# Fitting a nanobody to a baseplate protein

A loop phenylalanine marks this site on a baseplate protein from Alphaproteobacteria. In the starting model, its ring meets the nanobody's CDR1, CDR2 and framework, while CDR3 lies along a second stretch of the target.

Target sequence: MTGSRKFLGSGLAFPLRVTPRGGIETASEERLVQQSIWVILSTAKGEMQRNPRFGCGIHDLVFTNNIPANRAQIAHQVRAALLEWERRIDLVDVRVEQGEAPNQLLIGIDYRLRANHAYGNLVYPFHLFDQGGSSRAA

Starting nanobody: QVQLQESGGGLVQAGGSLRLSCAGSGRTFGTYNMAWFRQAPGKEREFVSSITPDGGFTVYRDSVKGRFTIARDNAANAVYLQMNSLKPEDTAVYYCAALDPETGVSYWGQGTQVTVSS

Modelled complex:
């Protein structure tokens, strides 16, 4: 684990409320889903010894060039990881956009929670190694 | 800040072995993605191998798979490249590289020469 895991509190929101679906933890569910998405994206495959298939393949790509083909591969790996490991959502869109720094990519994820059809989004910043043109060795 | 210092290069006969070391500085060395790159004269710098911060995942260029092994020791702030069955085409300056995944800041070492004679 990279240490990016977030804990959003206990399993019960306080005060307790019951929805028509029995979804007293709907706000807690979205926080858990976003935490899960972050953990999935921040975990390299092979990093979890107990489950080496868990995680996302984008970490295999950190030393590749920042070109459209590699950005497309990053998006593909994100989609694959979330489809496999985060079953509480329907993915609406995954896009990889250039960030402010030449080696920064912003991975935008739009999703819909299956439990209540609420839409959500998360932006995951992802850095490629800067192989030239803008960064220098220390 | 991270400073990287490679060592272990030299002249070796084809079929021989070398072990490269990369000594890192800084309190956050264990949080960085680490890699080895190499550059032969007149050629583009090319990826050789990488390893995740916790050592749990490694990547190799196809031409070195089975011959090279990357490892890290975060307690010693070091990354290693064990190079076996060396070939003349492995001749290059080998660079240690680090990426801070949170800030995106990238670091290179100074390089160490590896020469494989036939």
């Amino acid at each position: 684990m990279t240490g990016s895991r977030k804990f959003l509190g206990s399993g019960l929101a306080f005060p307790l409320r019951v929805t028509p679906r029995g979804g007293i933890e709907t706000a807690s569910e979205e926080r858990l889903v976003q935490q899960s998405i972050w953990v999935i994206l921040s975990t390299a495959k092979g990093e979890m010894q107990r489950n080496p298939r868990f995680g996302c393949g984008i970490h295999d790509l950190v030393f590749t060039n920042n070109i459209p083909a590699n950005r497309a591969q990053i998006a593909h790996q994100v989609r694959a990881a979330l489809l496999e490991w985060e079953r509480r959502i329907d993915l609406v869109d995954v896009r990889v956009e250039q960030g402010e720094a030449p080696n920064q990519l912003l991975i935008g994820i739009d999703y819909r929670l299956r439990a209540n059809h609420a839409y959500g989004n998360l932006v995951y910043p992802f850095h490629l190694f800067d192989q030239g043109g803008s960064s220098r060795a220390a | 800040q991270v400073q990287l210092q490679e060592s272990g290069g030299g002249l070796v006969q084809a079929g021989g072995s070398l072990r490269l070391s990369c000594a890192g500085s800084g309190r956050t060395f264990g949080t960085y993605n680490m890699a080895w790159f190499r550059q032969a004269p007149g050629k583009e710098r090319e990826f050789v191998s990488s390893i995740t911060p916790d050592g749990g995942f490694t990547v190799y260029r196809d031409s070195v798979k089975g011959r090279f092994t990357i490892a890290r020791d975060n307690a010693a702030n070091a990354v290693y490249l064990q190079m076996n069955s060396l070939k003349p085409e492995d001749t290059a300056v080998y660079y240690c590289a680090a990426l801070d995944p949170e800030t995106g800041v990238s670091y290179w070492g100074q390089g160490t020469q590896v020469t494989v004679s036939s």

Every structure and binding outcome here comes from computation, with nothing measured. Residues are numbered sequentially along each chain, without an antibody scheme. All swaps are in the binder, and each trial modifies the working design, the best so far, and is compared with it.

## Trial 1

The swap is G to S at position 56 in CDR2, where glycine grazes target G46. The predicted effect is negative, and glycine stays. No reliable pose emerges, leaving the cause unclear.

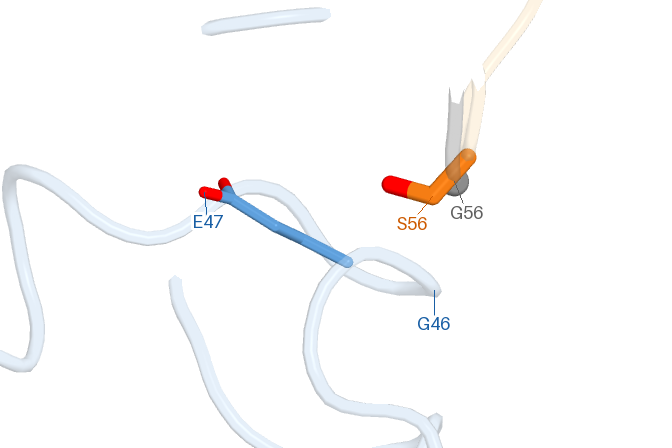
G to S at position 56 near target G46 and E47, with the old side chain gray, the new orange and target residues blue. Here and below, any dashes link polar atoms that lie close in one sampled model; the description keeps to bonds found in a majority of the models.

## Trial 2

CDR3 receives S to A at position 106. The serine rests against target F129 and D130 and hydrogen-bonds to the D130 backbone. This variant underperforms in silico and is dropped. Its placement is uncertain, but removing the hydroxyl may cost that bond.

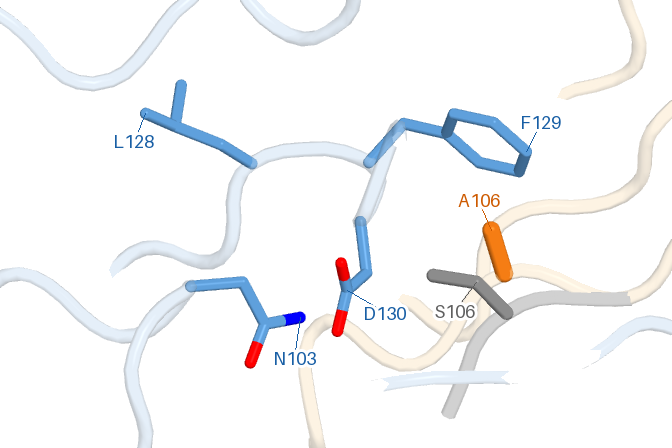
S to A at position 106, near target F129 and D130.

## Trial 3

F to S at position 57 replaces a CDR2 ring lying against target K45 and D60. Alongside it, S to E at position 106 replaces the serine on target F129 and D130. The pair is predicted to be advantageous and enters the working design.

The pose shifts, bringing binder T52 against target A44. S57 hydrogen-bonds to target D60, on a helix, and a hydroxyl plausibly suits that carboxylate better than a ring does. E106 keeps serine's contacts and adds a hydrogen bond to target N103, though its charge sits near the acidic D130. Neither swap can be credited alone.

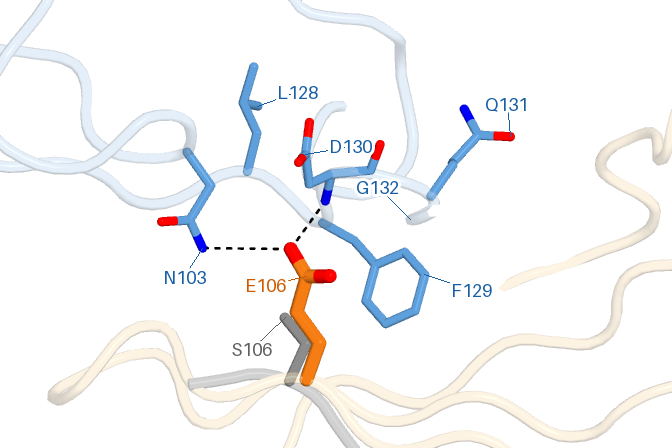
S to E at position 106, near target N103, F129 and D130.

## Trial 4

S to T at position 50 alters a CDR2 contact with target F63, while Y to A at position 107 removes a CDR3 ring brushing target F129. The variant scores far below the working design and is discarded. It has no dependable pose; threonine's extra methyl might crowd F63, but either swap could be responsible.

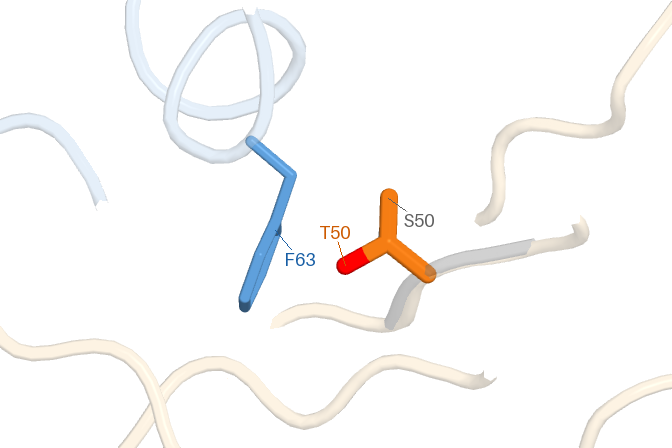
S to T at position 50, beside target F63.

## Trial 5

CDR3 takes A to S at position 98 and T to A at position 103. The original residues only skim target F129 and H127, respectively. The predicted effect is strongly negative, so neither swap is kept. The binder cannot be placed confidently, and such faint contacts do not explain why.

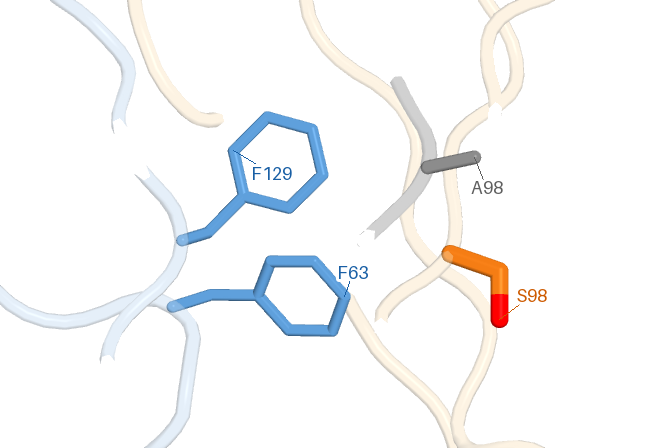
A to S at position 98, near target F63 and F129.

## Trial 6

E to R at position 106 replaces the glutamate that lies on target F129 and bonds to target N103 and the D130 backbone. Arginine greatly outperforms it in silico and is carried forward.

In a shifted pose, R106 rests against target N103 and F129 and hydrogen-bonds to the backbones of F129 and D130. Binder R45 gains a backbone hydrogen bond with target Q131. Arginine probably helps by removing repulsion from D130 and offering long-reaching donors to this loop.

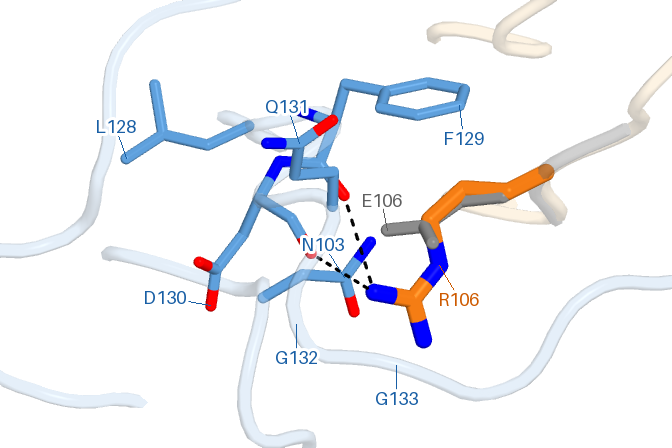
E to R at position 106, near target N103, F129, D130 and Q131.

## Trial 7

D to S at position 54 replaces a CDR2 aspartate lying against the similarly charged target E47. G to S at position 56 replaces a glycine grazing target K45 and G46. Together they score far above the working design, which adopts both.

S54 hardly reaches E47, while S56 nestles against target G46 and E47 and hydrogen-bonds to the K45 and E47 backbones. Charge relief and new bonds may both contribute. S56 alone was unfavorable in trial 1, so its value seems to depend on its neighbors or the pose.

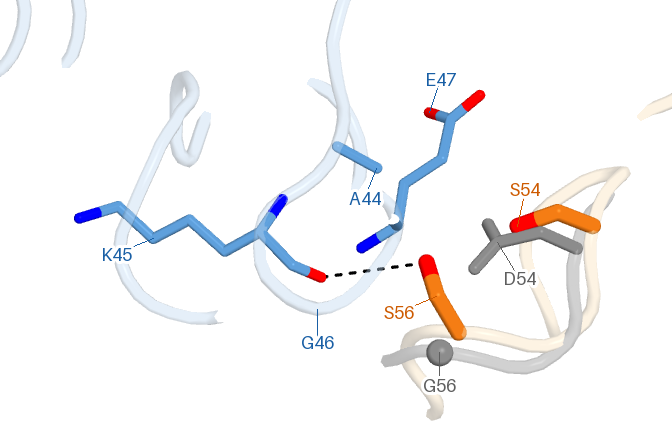
D to S at position 54 and G to S at position 56, near target K45, G46 and E47.

## Trial 8

S to M at position 56 replaces the serine bonded to target K45 and E47. G to Q at position 104 changes a CDR3 glycine whose backbone bonds to target N103. The combination is predicted to be severely damaging and is set aside. No trustworthy pose results; the lost hydroxyl or added bulk at either position could be the cause.

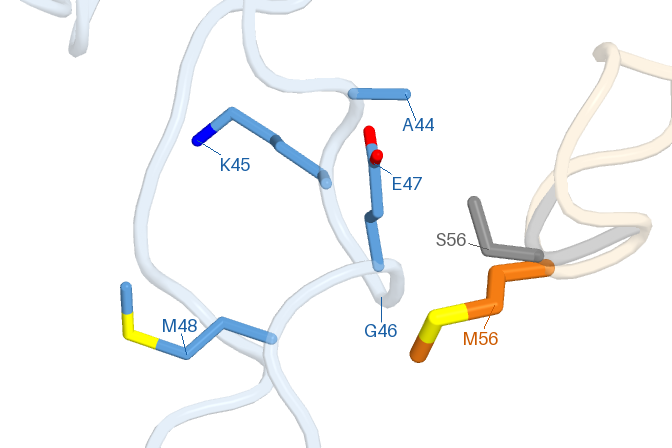
S to M at position 56, near target K45, G46 and E47.

## Trial 9

The same serine, bonded to the target's K45 and E47 backbones, undergoes S to D at position 56. The predicted effect is sharply negative, and serine remains.

D56 retains only contact with target G46. Farther away, binder R45 loses its bond to target Q131, and binder R106 loses its N103 contact and D130 bond. Aspartate cannot replace a hydroxyl donor and is probably repelled by E47.

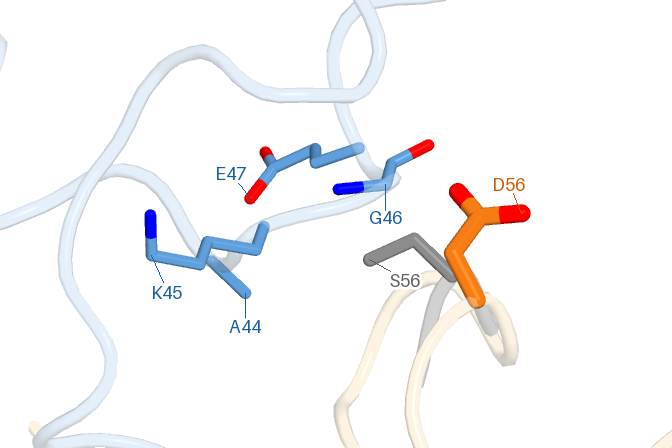
S to D at position 56, near target K45, G46 and E47.

## Trial 10

CDR1 takes N to V at position 33 and M to V at position 34. The asparagine sits against target V62 and F63, while the methionine scarcely meets F63. The pair scores below the working design and is dropped. Both valines preserve those contacts, though binder L99 parts from target L128. The contacts offer no clear explanation.

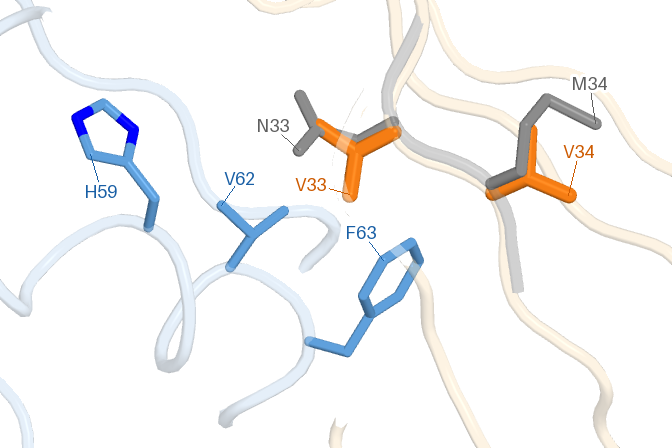
N to V at position 33 and M to V at position 34, near target V62 and F63.

## Trial 11

R to E at position 106 replaces the arginine engaging target N103, F129 and D130. Glutamate underperforms in silico, so arginine stays.

E106 bonds to target N103 and the D130 backbone, but the F129 backbone bond disappears, as does binder R45's bond to target Q131. Like charges meet again at D130, supporting the interpretation of trial 6.

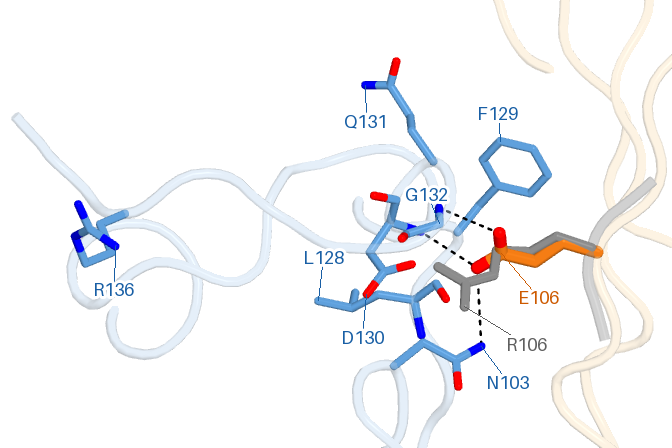
R to E at position 106, near target N103, F129 and D130.

## Trial 12

L to F at position 99 changes a CDR3 leucine seated among target V62, H127, L128 and F129. The swap is predicted to be highly damaging and is rejected.

The ring keeps those partners and adds target F63, and binder P101 gains contacts with target V62, F126 and H127. However, binder T52 leaves target A44, and binder S56 loses its hold on target E47. The larger side chain may lever CDR2 away, outweighing the local gains.

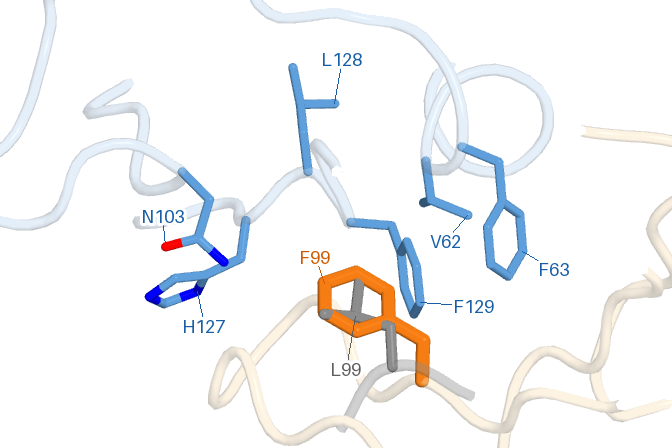
L to F at position 99, near target V62, F63, H127 and F129.

## Trial 13

S to G at position 50 removes a side chain touching target F63, and T to G at position 103 removes one brushing target H127. This variant badly underperforms in silico and is not retained. Its pose is unresolved, though lost packing or greater backbone flexibility could contribute.

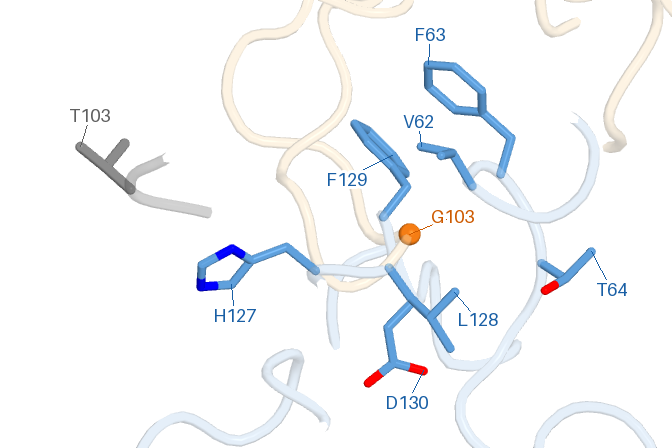
T to G at position 103, near target F63, H127 and F129.

## Trial 14

A to L at position 35 enlarges a CDR1 residue pressed against target F63. S to G at position 54 trims one just reaching target E47. The predicted effect is heavily negative, and both are discarded. Without a reliable pose, crowding of F63 by leucine is only a plausible guess.

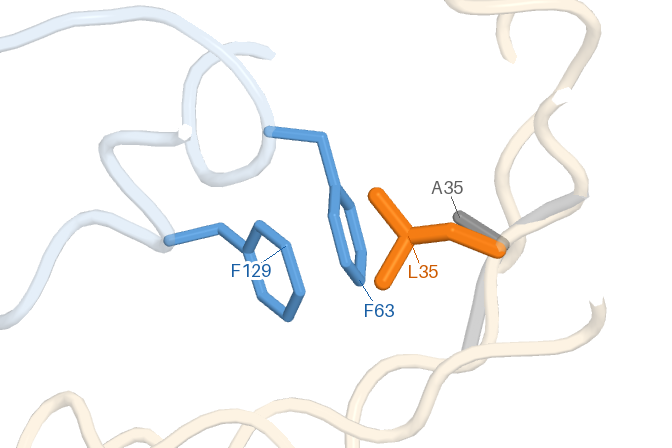
A to L at position 35, near target F63 and F129.

## Trial 15

N to P at position 33 changes a contact with target V62 and F63, while S to T at position 54 changes one glancing off target E47. The pair is predicted to be tolerated, with essentially no change, so the working design stands. P33 keeps the same partners and T54 settles against E47, suggesting that the asparagine's amide is dispensable.

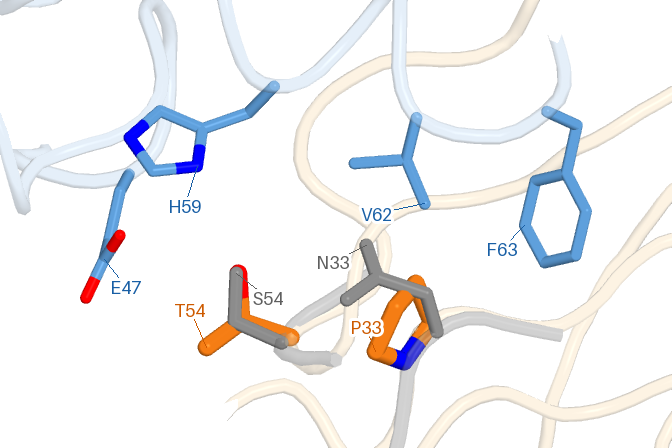
N to P at position 33 and S to T at position 54, near target E47, V62 and F63.

## Trial 16

M to T at position 34 replaces the methionine at the fringe of target F63. It scores about level with the working design and is not adopted. Threonine is equally peripheral. Binder L99 again parts from target L128, so that loss alone is unlikely to explain trial 10.

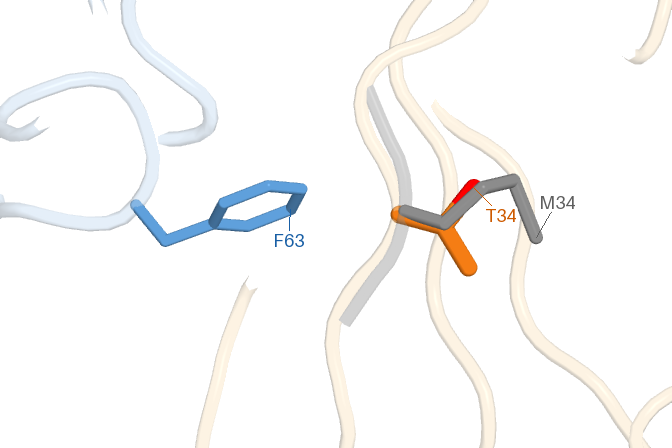
M to T at position 34, beside target F63.

## Trial 17

G to L at position 104 replaces the glycine backbone-bonded to target N103, and Y to F at position 107 alters the ring skimming target F129. The variant scores far below the working design and is dropped. No convincing pose emerges. Position 104 may need glycine's size or flexibility, although neither this trial nor trial 8 isolates it.

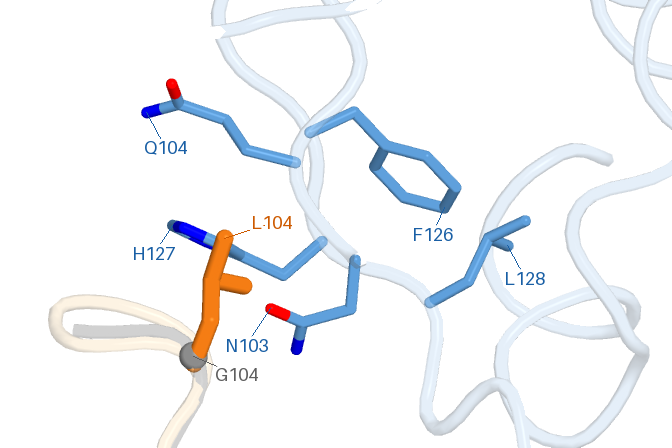
G to L at position 104, near target N103, F126 and H127.

## What this target wants

The best design comes from trial 7 and scores far above the start, with a confidently predicted interface. It carries S54, S56, S57 and R106.

Final nanobody: QVQLQESGGGLVQAGGSLRLSCAGSGRTFGTYNMAWFRQAPGKEREFVSSITPSGSSTVYRDSVKGRFTIARDNAANAVYLQMNSLKPEDTAVYYCAALDPETGVRYWGQGTQVTVSS

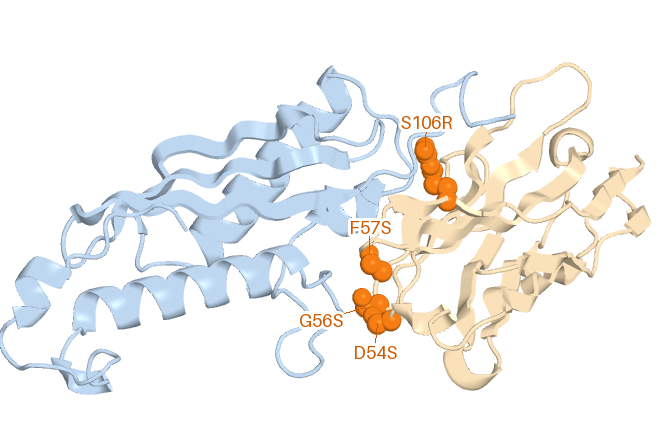
The final complex, with the target pale blue, the binder pale orange and side chains that differ from the start as orange spheres.

The predictions favor a close fit around the target's phenylalanines. Binder N33, A35, F37, F47 and S50 surround F63, while binder F37, A97, L99 and W108 meet F129. Small residues and framework aromatics share this work, and position 99 prefers leucine to a larger ring.

Around that core, the models favor small hydroxyl donors at binder positions 56 and 57, facing the target's K45–E47 backbone and D60. They also favor a neutral residue at 54 and arginine at 106, beside the target loop bearing D130.

They disfavor acidic side chains near target E47 and D130. More tentatively, because the evidence comes from paired swaps, they argue against enlarging binder A35 or G104 and against disturbing binder S50, A98, T103 or Y107.